The target is ribosomal silencing factor RsfS.

Target sequence: MTATDRSIELINTAAQAAADKLAHDIIAYDVSDVLSITDAFLLASAPNDRQVKSIVDEIEERLSKELGAKPVRREGDREARWVLLDYVDIVVHVQHSEERVFYALERLWKDCPELELPEDAKATRGKAKEHAELQAAEEAAEPSGEWR

Starting binder sequence: MNIYEVFKKRVDEVAKEENLTEEQVAFMYELFDKMVKGVNEEDPEFFDAMSQEEKEAFVETIVAVFAFLAKIKSR

A model of the two together, with the target as the first chain:
């Protein structure tokens, strides 16, 4: 089975909304073989809880306004460090960047095809790896007194 | 507690709270088995390096996500 035209519209609009709000590492997977009638799973992250909320709000606004879509279910923690939106045809998952790296939920989808996204969303790729590389370099470097 | 024991404890709590079916719980375990296998292949000490508090936090998020996915799967 393949993603429907509706699922493609939803995922592209959500990904563009996330990109416009400066989300990090936007990626989507074709999960139609794993999740029944849901075709796509979108991940995005941000460096703080206010940006997570801003991204979620923009996604909801655009999907409602442009495609008439509202989530049938919403889940998340009280401090907005992660949010899940169930649109039936797609799932959207926005996380704080630290939790995205820690939980690495992308492992669940490693055997699923990656979906093509708009250029602005694709341009966000690599930030979580880049951040982890910078953090590892800082941790490996012992301070010499000049570095704090 | 090891990571599976922490997961089981949280799944039992959530399944009762949200009235999850046996099929939904089984799917959650299927997802967790895949995650743990992947983690162990990449970093076999990942879970052992966690404090008990870190394991509980990890599992709390993972169970919430997997319960959400199980409801989608069984829809």
């Amino acid at each position: 089975m393949t993603a429907t035209d509706r699922s493609i519209e939803l995922i592209n609009t959500a990904a563009q909304a996330a990109a416009d709000k400066l989300a990090h590492d936007i990626i989507a997977y074709d999960v139609s073989d794993v999740l029944s009638i849901t075709d796509a799973f979108l991940l995005a992250s941000a460096p703080n809880d206010r940006q997570v909320k801003s991204i979620v709000d923009e996604i909801e606004e655009r999907l409602s306004k442009e495609l008439g879509a509202k989530p049938v279910r919403r889940e998340g923690d009280r401090e907005a460090r992660w949010v899940l939106l169930d649109y039936v045809d797609i799932v959207v998952h926005v996380q704080h960047s630290e939790e995205r790296v820690f939980y690495a939920l992308e492992r669940l989808w490693k055997d699923c095809p990656e979906l093509e996204l708009p250029e602005d969303a694709k341009a966000t790729r690599g930030k979580a790896k880049e951040h982890a590389e910078l953090q590892a370099a800082e941790e490996a470097a012992e301070p010499s007194g000049e570095w704090r | 507690m090891n990571i599976y024991e922490v997961f089981k404890k949280r799944v039992d709590e959530v399944a009762k709270e949200e009235n999850l079916t046996e099929e939904q719980v089984a799917f959650m375990y299927e997802l967790f088995d895949k995650m743990v296998k992947g983690v162990n292949e990449e970093d076999p000490e990942f879970f052992d390096a966690m404090s008990q508090e870190e394991k509980e936090a990890f599992v709390e998020t993972i169970v919430a996500v997997f319960a959400f996915l199980a409801k989608i799967k069984s829809r």

All structures and outcomes here are computed rather than measured, so real binding may differ.

## Step 1: M1P+F27Y+G38A

Problem: What happens to predicted affinity when M1P+F27Y+G38A enters the starting binder?

Solution: It rises, and this becomes the running best. Binder A38 rests against target R107, which glycine only grazed, while binder Y27 eases away from target L35 and position 1 makes no lasting contact. Binder M35 and V39 gain target A104, and binder F46 moves from target F102 to R100. Alanine may steady the second helix, but no substitution can be credited alone.

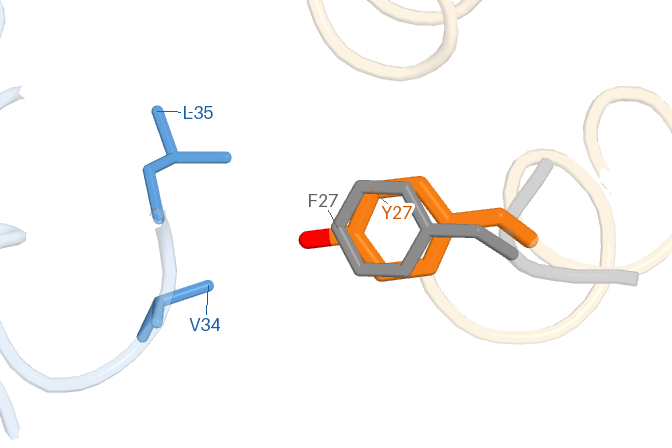
F27Y beside target V34 and L35, with the old side chain gray, the new one orange and target residues blue. Only one of the repeated predictions is pictured each time, with dashes for its possible hydrogen bonds; the text follows the consensus of the predictions, so the two can differ.

## Step 2: A38D+I72E+K73Y

Problem: Does predicted binding survive A38D+I72E+K73Y intact?

Solution: No, it weakens sharply. Binder D38 gains a salt bridge to target K110, but binder E72 brings negative charge beside target D86, and K73Y removes a hydrogen bond to the backbone of target V34. These costs plausibly outweigh the bridge.

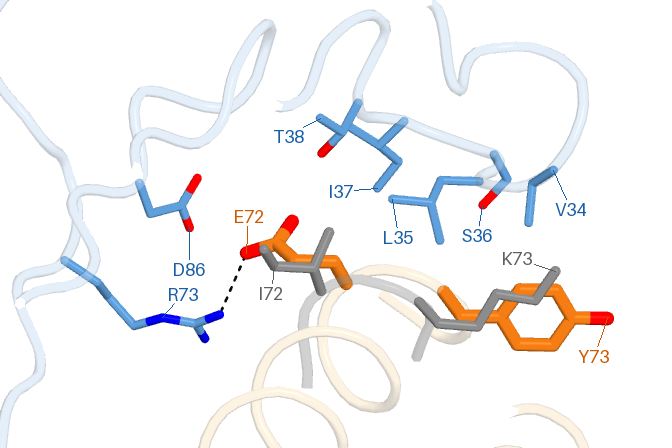
I72E and K73Y with target V34, I37, R73 and D86.

## Step 3: V39T

Problem: True or false: relative to the running best, V39T would favor binding.

Solution: False; it is predicted to disfavor binding. Valine lies against target Y103, A104 and R107, whereas threonine hydrogen-bonds to R107. The two are similar in size, suggesting that this patch prefers a nonpolar partner.

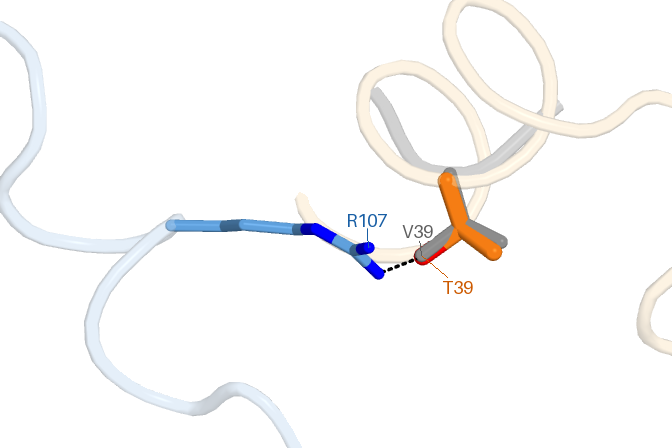
V39T beside target R107, with the old binder laid onto the new pose.

## Step 4: N2S+Y27F+K37E

Problem: Is the N2S+Y27F+K37E variant expected to bind more tightly or more loosely than the running best?

Solution: More loosely, unfortunately. Binder positions 2 and 37 have no stable target contact before or after. Binder F27 regains target L35, but binder M35 and V39 lose target A104, partly undoing the rearrangement of step 1.

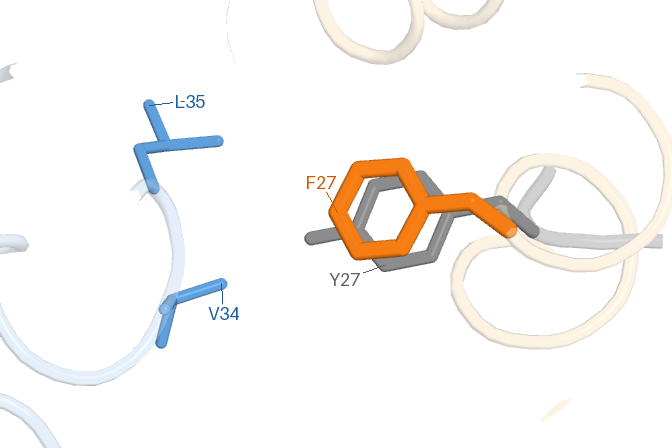
Y27F beside target V34 and L35.

## Step 5: K71Q

Problem: Assume K71Q is introduced. Is binding predicted to drop?

Solution: No, it is predicted to stay about level, and K71 is kept. Lysine pairs with target E75 but sits near positive R73; glutamine simply hydrogen-bonds to R73. Losing both an attraction and a repulsion may even out.

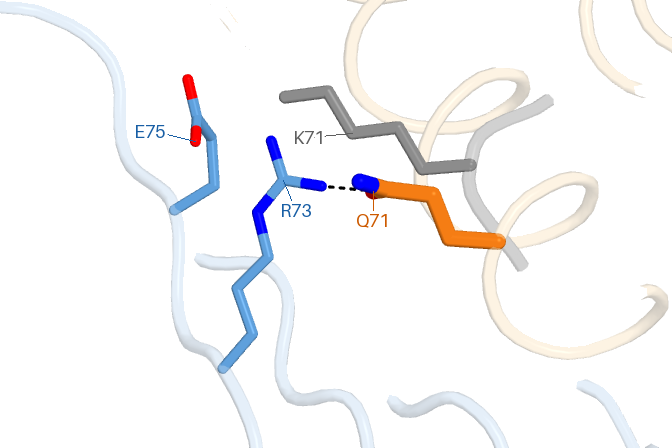
K71Q with target R73 and E75.

## Step 6: M50Y+F58W+F68L

Problem: What happens to computed affinity with M50Y+F58W+F68L?

Solution: It falls steeply. The pose shifts, and the larger binder residues Y50 and W58 leave target R100 for F102. In the fourth helix, binder L68 keeps target R73, E75 and L84 but loses L85, D86 and V91, probably because it lacks the ring's reach.

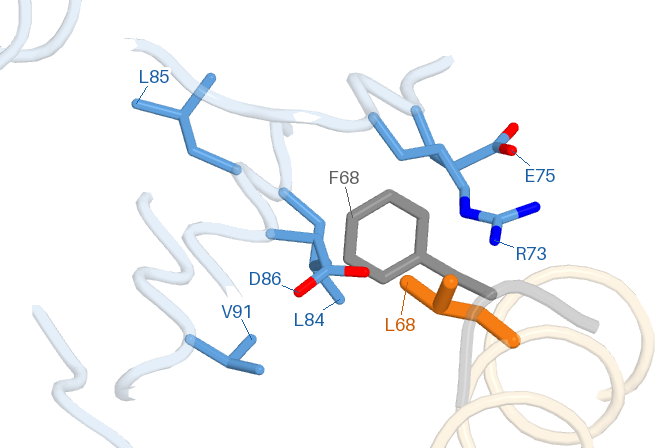
F68L with target R73, E75, L84, L85, D86 and V91.

## Step 7: M35D

Problem: Does modelled binding come through M35D intact?

Solution: No, it weakens. From the binder's second helix, methionine nestles against target A104 and L108, which aspartate only skims. A short, charged side chain seems poorly suited to this hydrophobic surface.

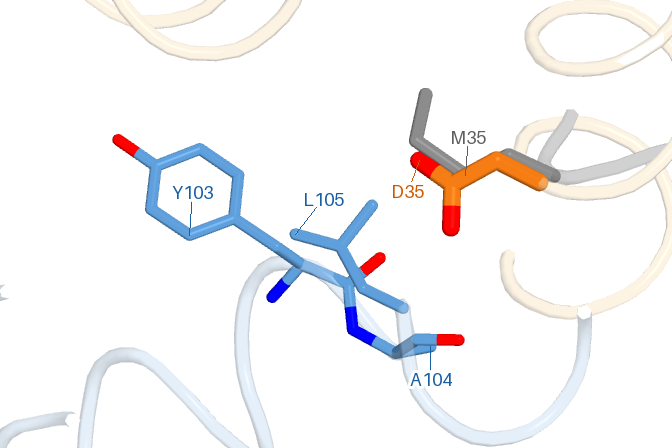
M35D near target Y103, A104 and L105, with the old binder laid onto the new pose.

## Step 8: V39A+F68M+I72Y

Problem: True or false: V39A+F68M+I72Y would improve on the running best.

Solution: False; it is predicted to disfavor binding strongly. Binder Y72 gains a hydrogen bond to target D86. However, binder A39 trades its packing for a backbone hydrogen bond to target Y103, and binder M68 loses target R73, E75 and L85. The lost packing may dominate.

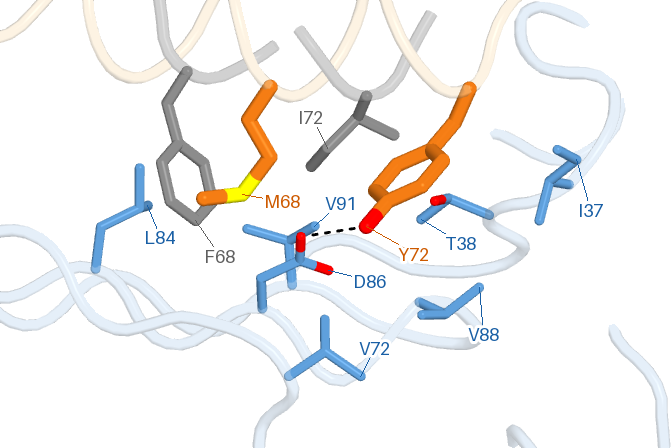
F68M and I72Y with target I37, L84, D86, V88 and V91.

## Step 9: K34R+E42I+E54Y

Problem: Would you tell me whether K34R+E42I+E54Y tightens or loosens predicted binding?

Solution: It loosens it. Binder position 34 still touches target L108, but E42I gives up most of the contact with target R107. E54Y exchanges a salt bridge with target R100 for hydrogen bonds to target E99 and the R100 backbone, perhaps a poor trade.

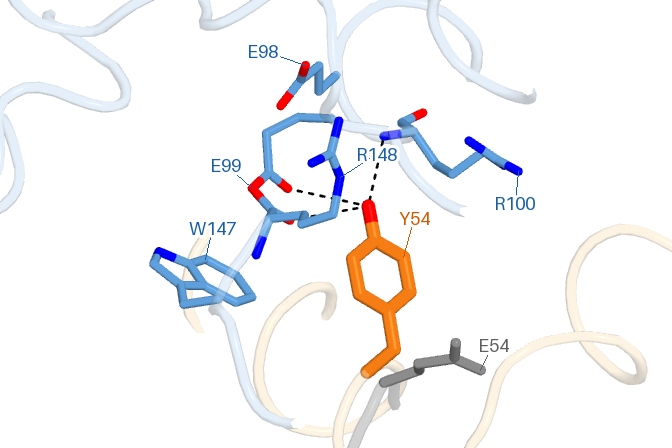
E54Y with target E99, R100 and W147.

## Step 10: I72R

Problem: Suppose I72R is introduced. Is binding predicted to drop?

Solution: Yes, it is predicted to drop. Isoleucine only brushes the target, while arginine forms a salt bridge with target D86 and lies against I37 and V88. These apparent gains do not explain the result.

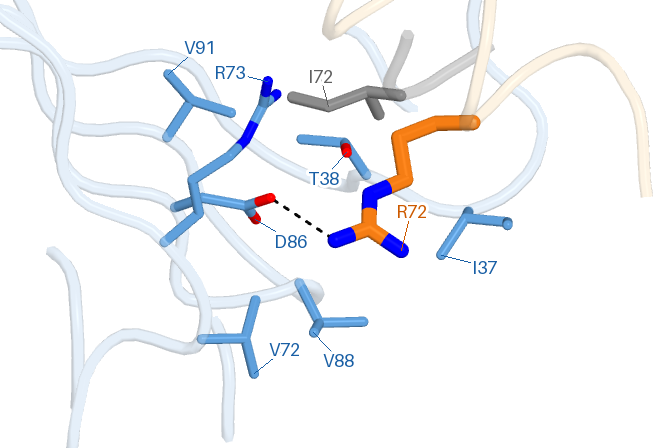
I72R with target I37, R73, D86 and V88.

## Step 11: F46R+E54R+I72M

Problem: What does F46R+E54R+I72M do to predicted affinity?

Solution: It falls a long way. Binder F46 and E54 both engage target R100, but their replacements meet target F102 instead, plausibly repelled by R100's positive charge. Closer packing of binder M72 against target T38, D86 and V91 does not rescue the design.

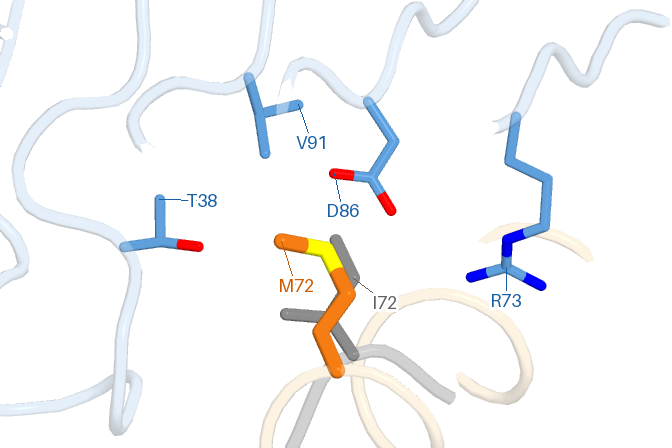
I72M with target T38, R73, D86 and V91.

## Step 12: F46Y+E54D+F66W

Problem: Is binding expected to survive F46Y+E54D+F66W intact?

Solution: No, it weakens greatly in the prediction. F46Y swaps packing against target R100 and Y103 for a hydrogen bond to the R100 backbone. Binder D54 loses the salt bridge to that arginine, suggesting that length matters as well as charge. Binder W66 reaches target L105 as well as L108, but binder I62 loses that L105 contact.

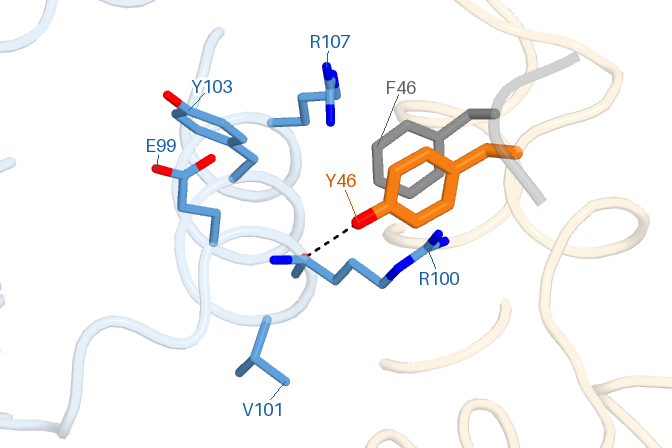
F46Y with target R100, V101 and Y103.

## Step 13: F7Y+D12E+A64G

Problem: True or false: relative to the running best, F7Y+D12E+A64G would favor binding.

Solution: False; predicted binding is about the same, and the set is not kept. Binder positions 7 and 12 make no lasting target contact. A64G removes the methyl group that rests on target W82, and binder V65 loses target F41.

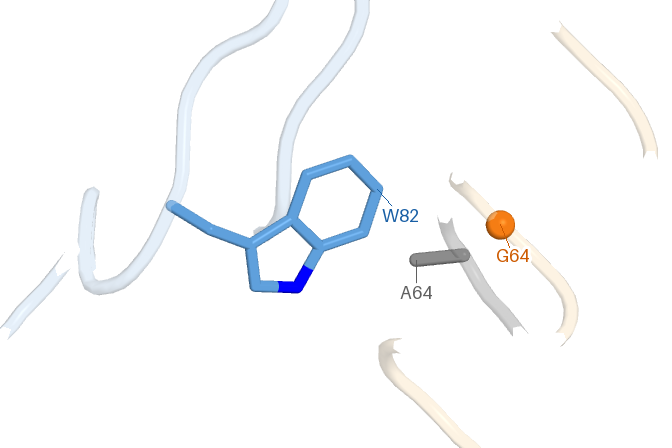
A64G beside target W82.

## Step 14: F7Y

Problem: With F7Y alone, is the binder expected to hold the target more tightly or more loosely?

Solution: More tightly, and this becomes the running best. Neither ring, in the binder's first helix, contacts the target steadily. The like-charge approach to target R73 merely passes from binder K71 to R75, so contacts leave the gain unexplained. In step 13, D12E, A64G or both apparently offset it.

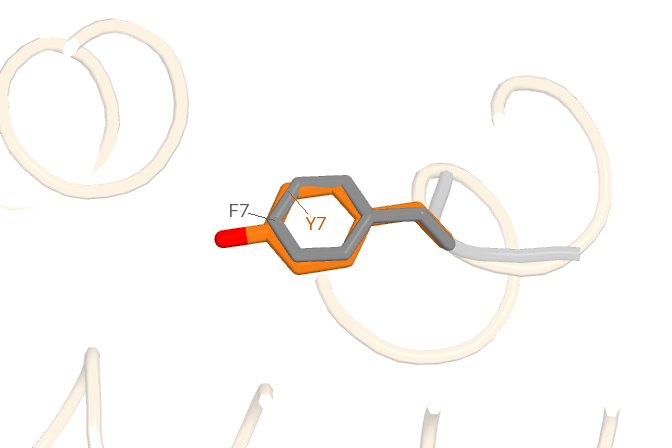
F7Y, with no target residue close enough to be drawn.

## Step 15: L31M+E42P+A64I

Problem: Assume L31M+E42P+A64I is introduced. Is binding predicted to drop?

Solution: Yes, and by a lot. Binder M31 sits closer against target L108, and binder I64 reaches target E75 as well as W82. But E42P removes a salt bridge to target R107, and proline may distort the second helix.

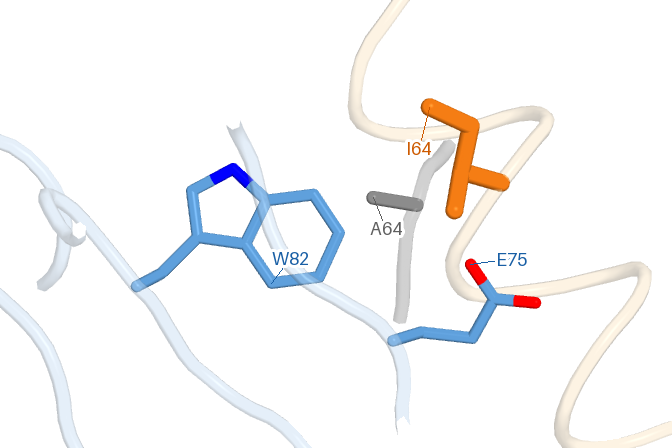
A64I with target E75 and W82.

## Step 16: Y27F+A38I+E54I

Problem: What happens to modelled affinity when Y27F+A38I+E54I is introduced?

Solution: It falls sharply. Binder F27 regains target L35, and binder I38 touches target R107 and K110 as alanine does. E54I loses the salt bridge to target R100, a likely cost, and binder positions 46, 50, 54 and 58 settle against target F102.

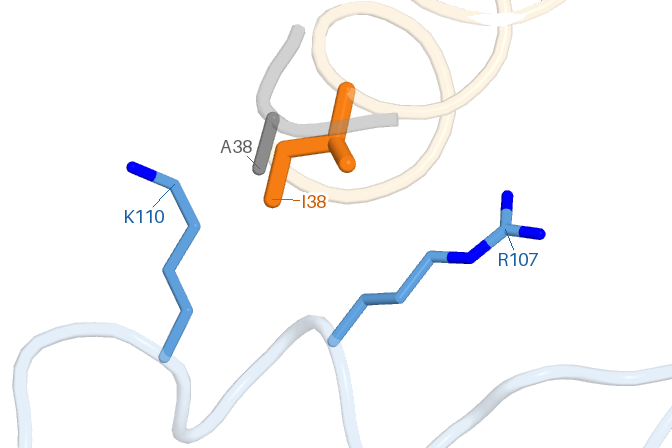
A38I with target R107 and K110.

## Step 17: Y4E

Problem: Does predicted binding survive Y4E intact?

Solution: Yes, essentially intact, though the substitution is not kept. Neither side chain at this first-helix position has a stable target contact, which fits the lack of effect.

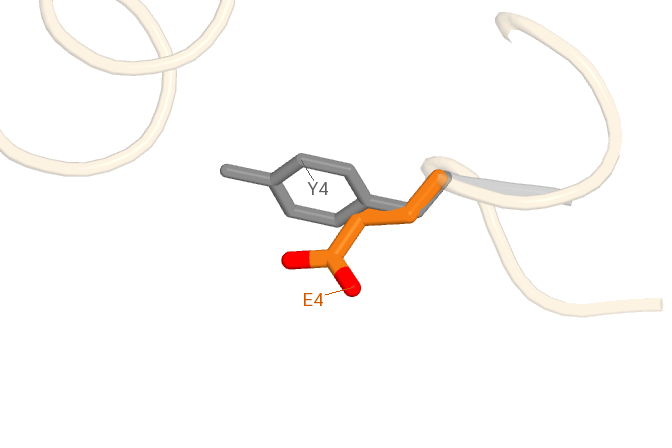
Y4E, with no target residue near enough to be drawn.

## The overall best

The best design comes from step 14 and carries M1P+F7Y+F27Y+G38A. It is predicted to bind far better than the start, with a confidently modelled interface.

Final binder sequence: PNIYEVYKKRVDEVAKEENLTEEQVAYMYELFDKMVKAVNEEDPEFFDAMSQEEKEAFVETIVAVFAFLAKIKSR

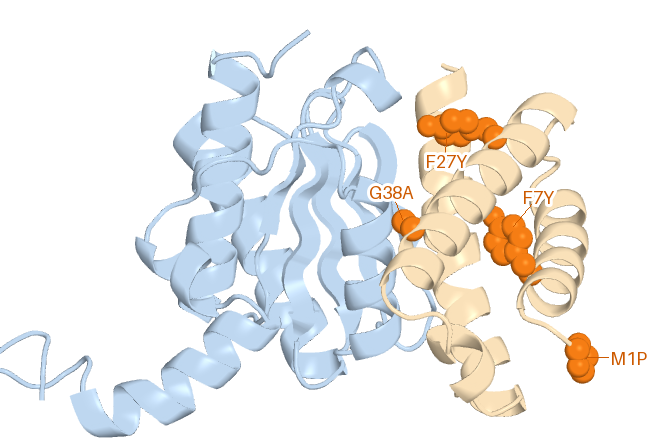
The final complex, with the target pale blue, the binder pale orange and side chains that differ from the start as orange spheres.

## What the target wants

The predictions favor nonpolar side chains against the target helix spanning R100 to W109. Binder M35 and V39 are the clearest cases, since a polar replacement at either lowers predicted binding. Binder F46, F58, I62, F66 and L69 extend this surface. On the target's strands, binder F68 spreads its ring widely, and both variants replacing it fare much worse, though with other substitutions present.

Around this core, the favored design pairs binder E54 with target R100, binder E42 with target R107, and binder R75 with target D86. Every variant replacing E54 or E42 loses ground, although neither is changed alone. The predictions also favor binder Y7 and, as part of a group, a small A38 with Y27.

They disfavor charged or longer replacements for binder I72, even those that add contacts, and combinations that draw the binder's hydrophobic residues onto target F102. A new hydrogen bond or salt bridge is no guarantee of progress, especially when it costs packing around target R100 and A104.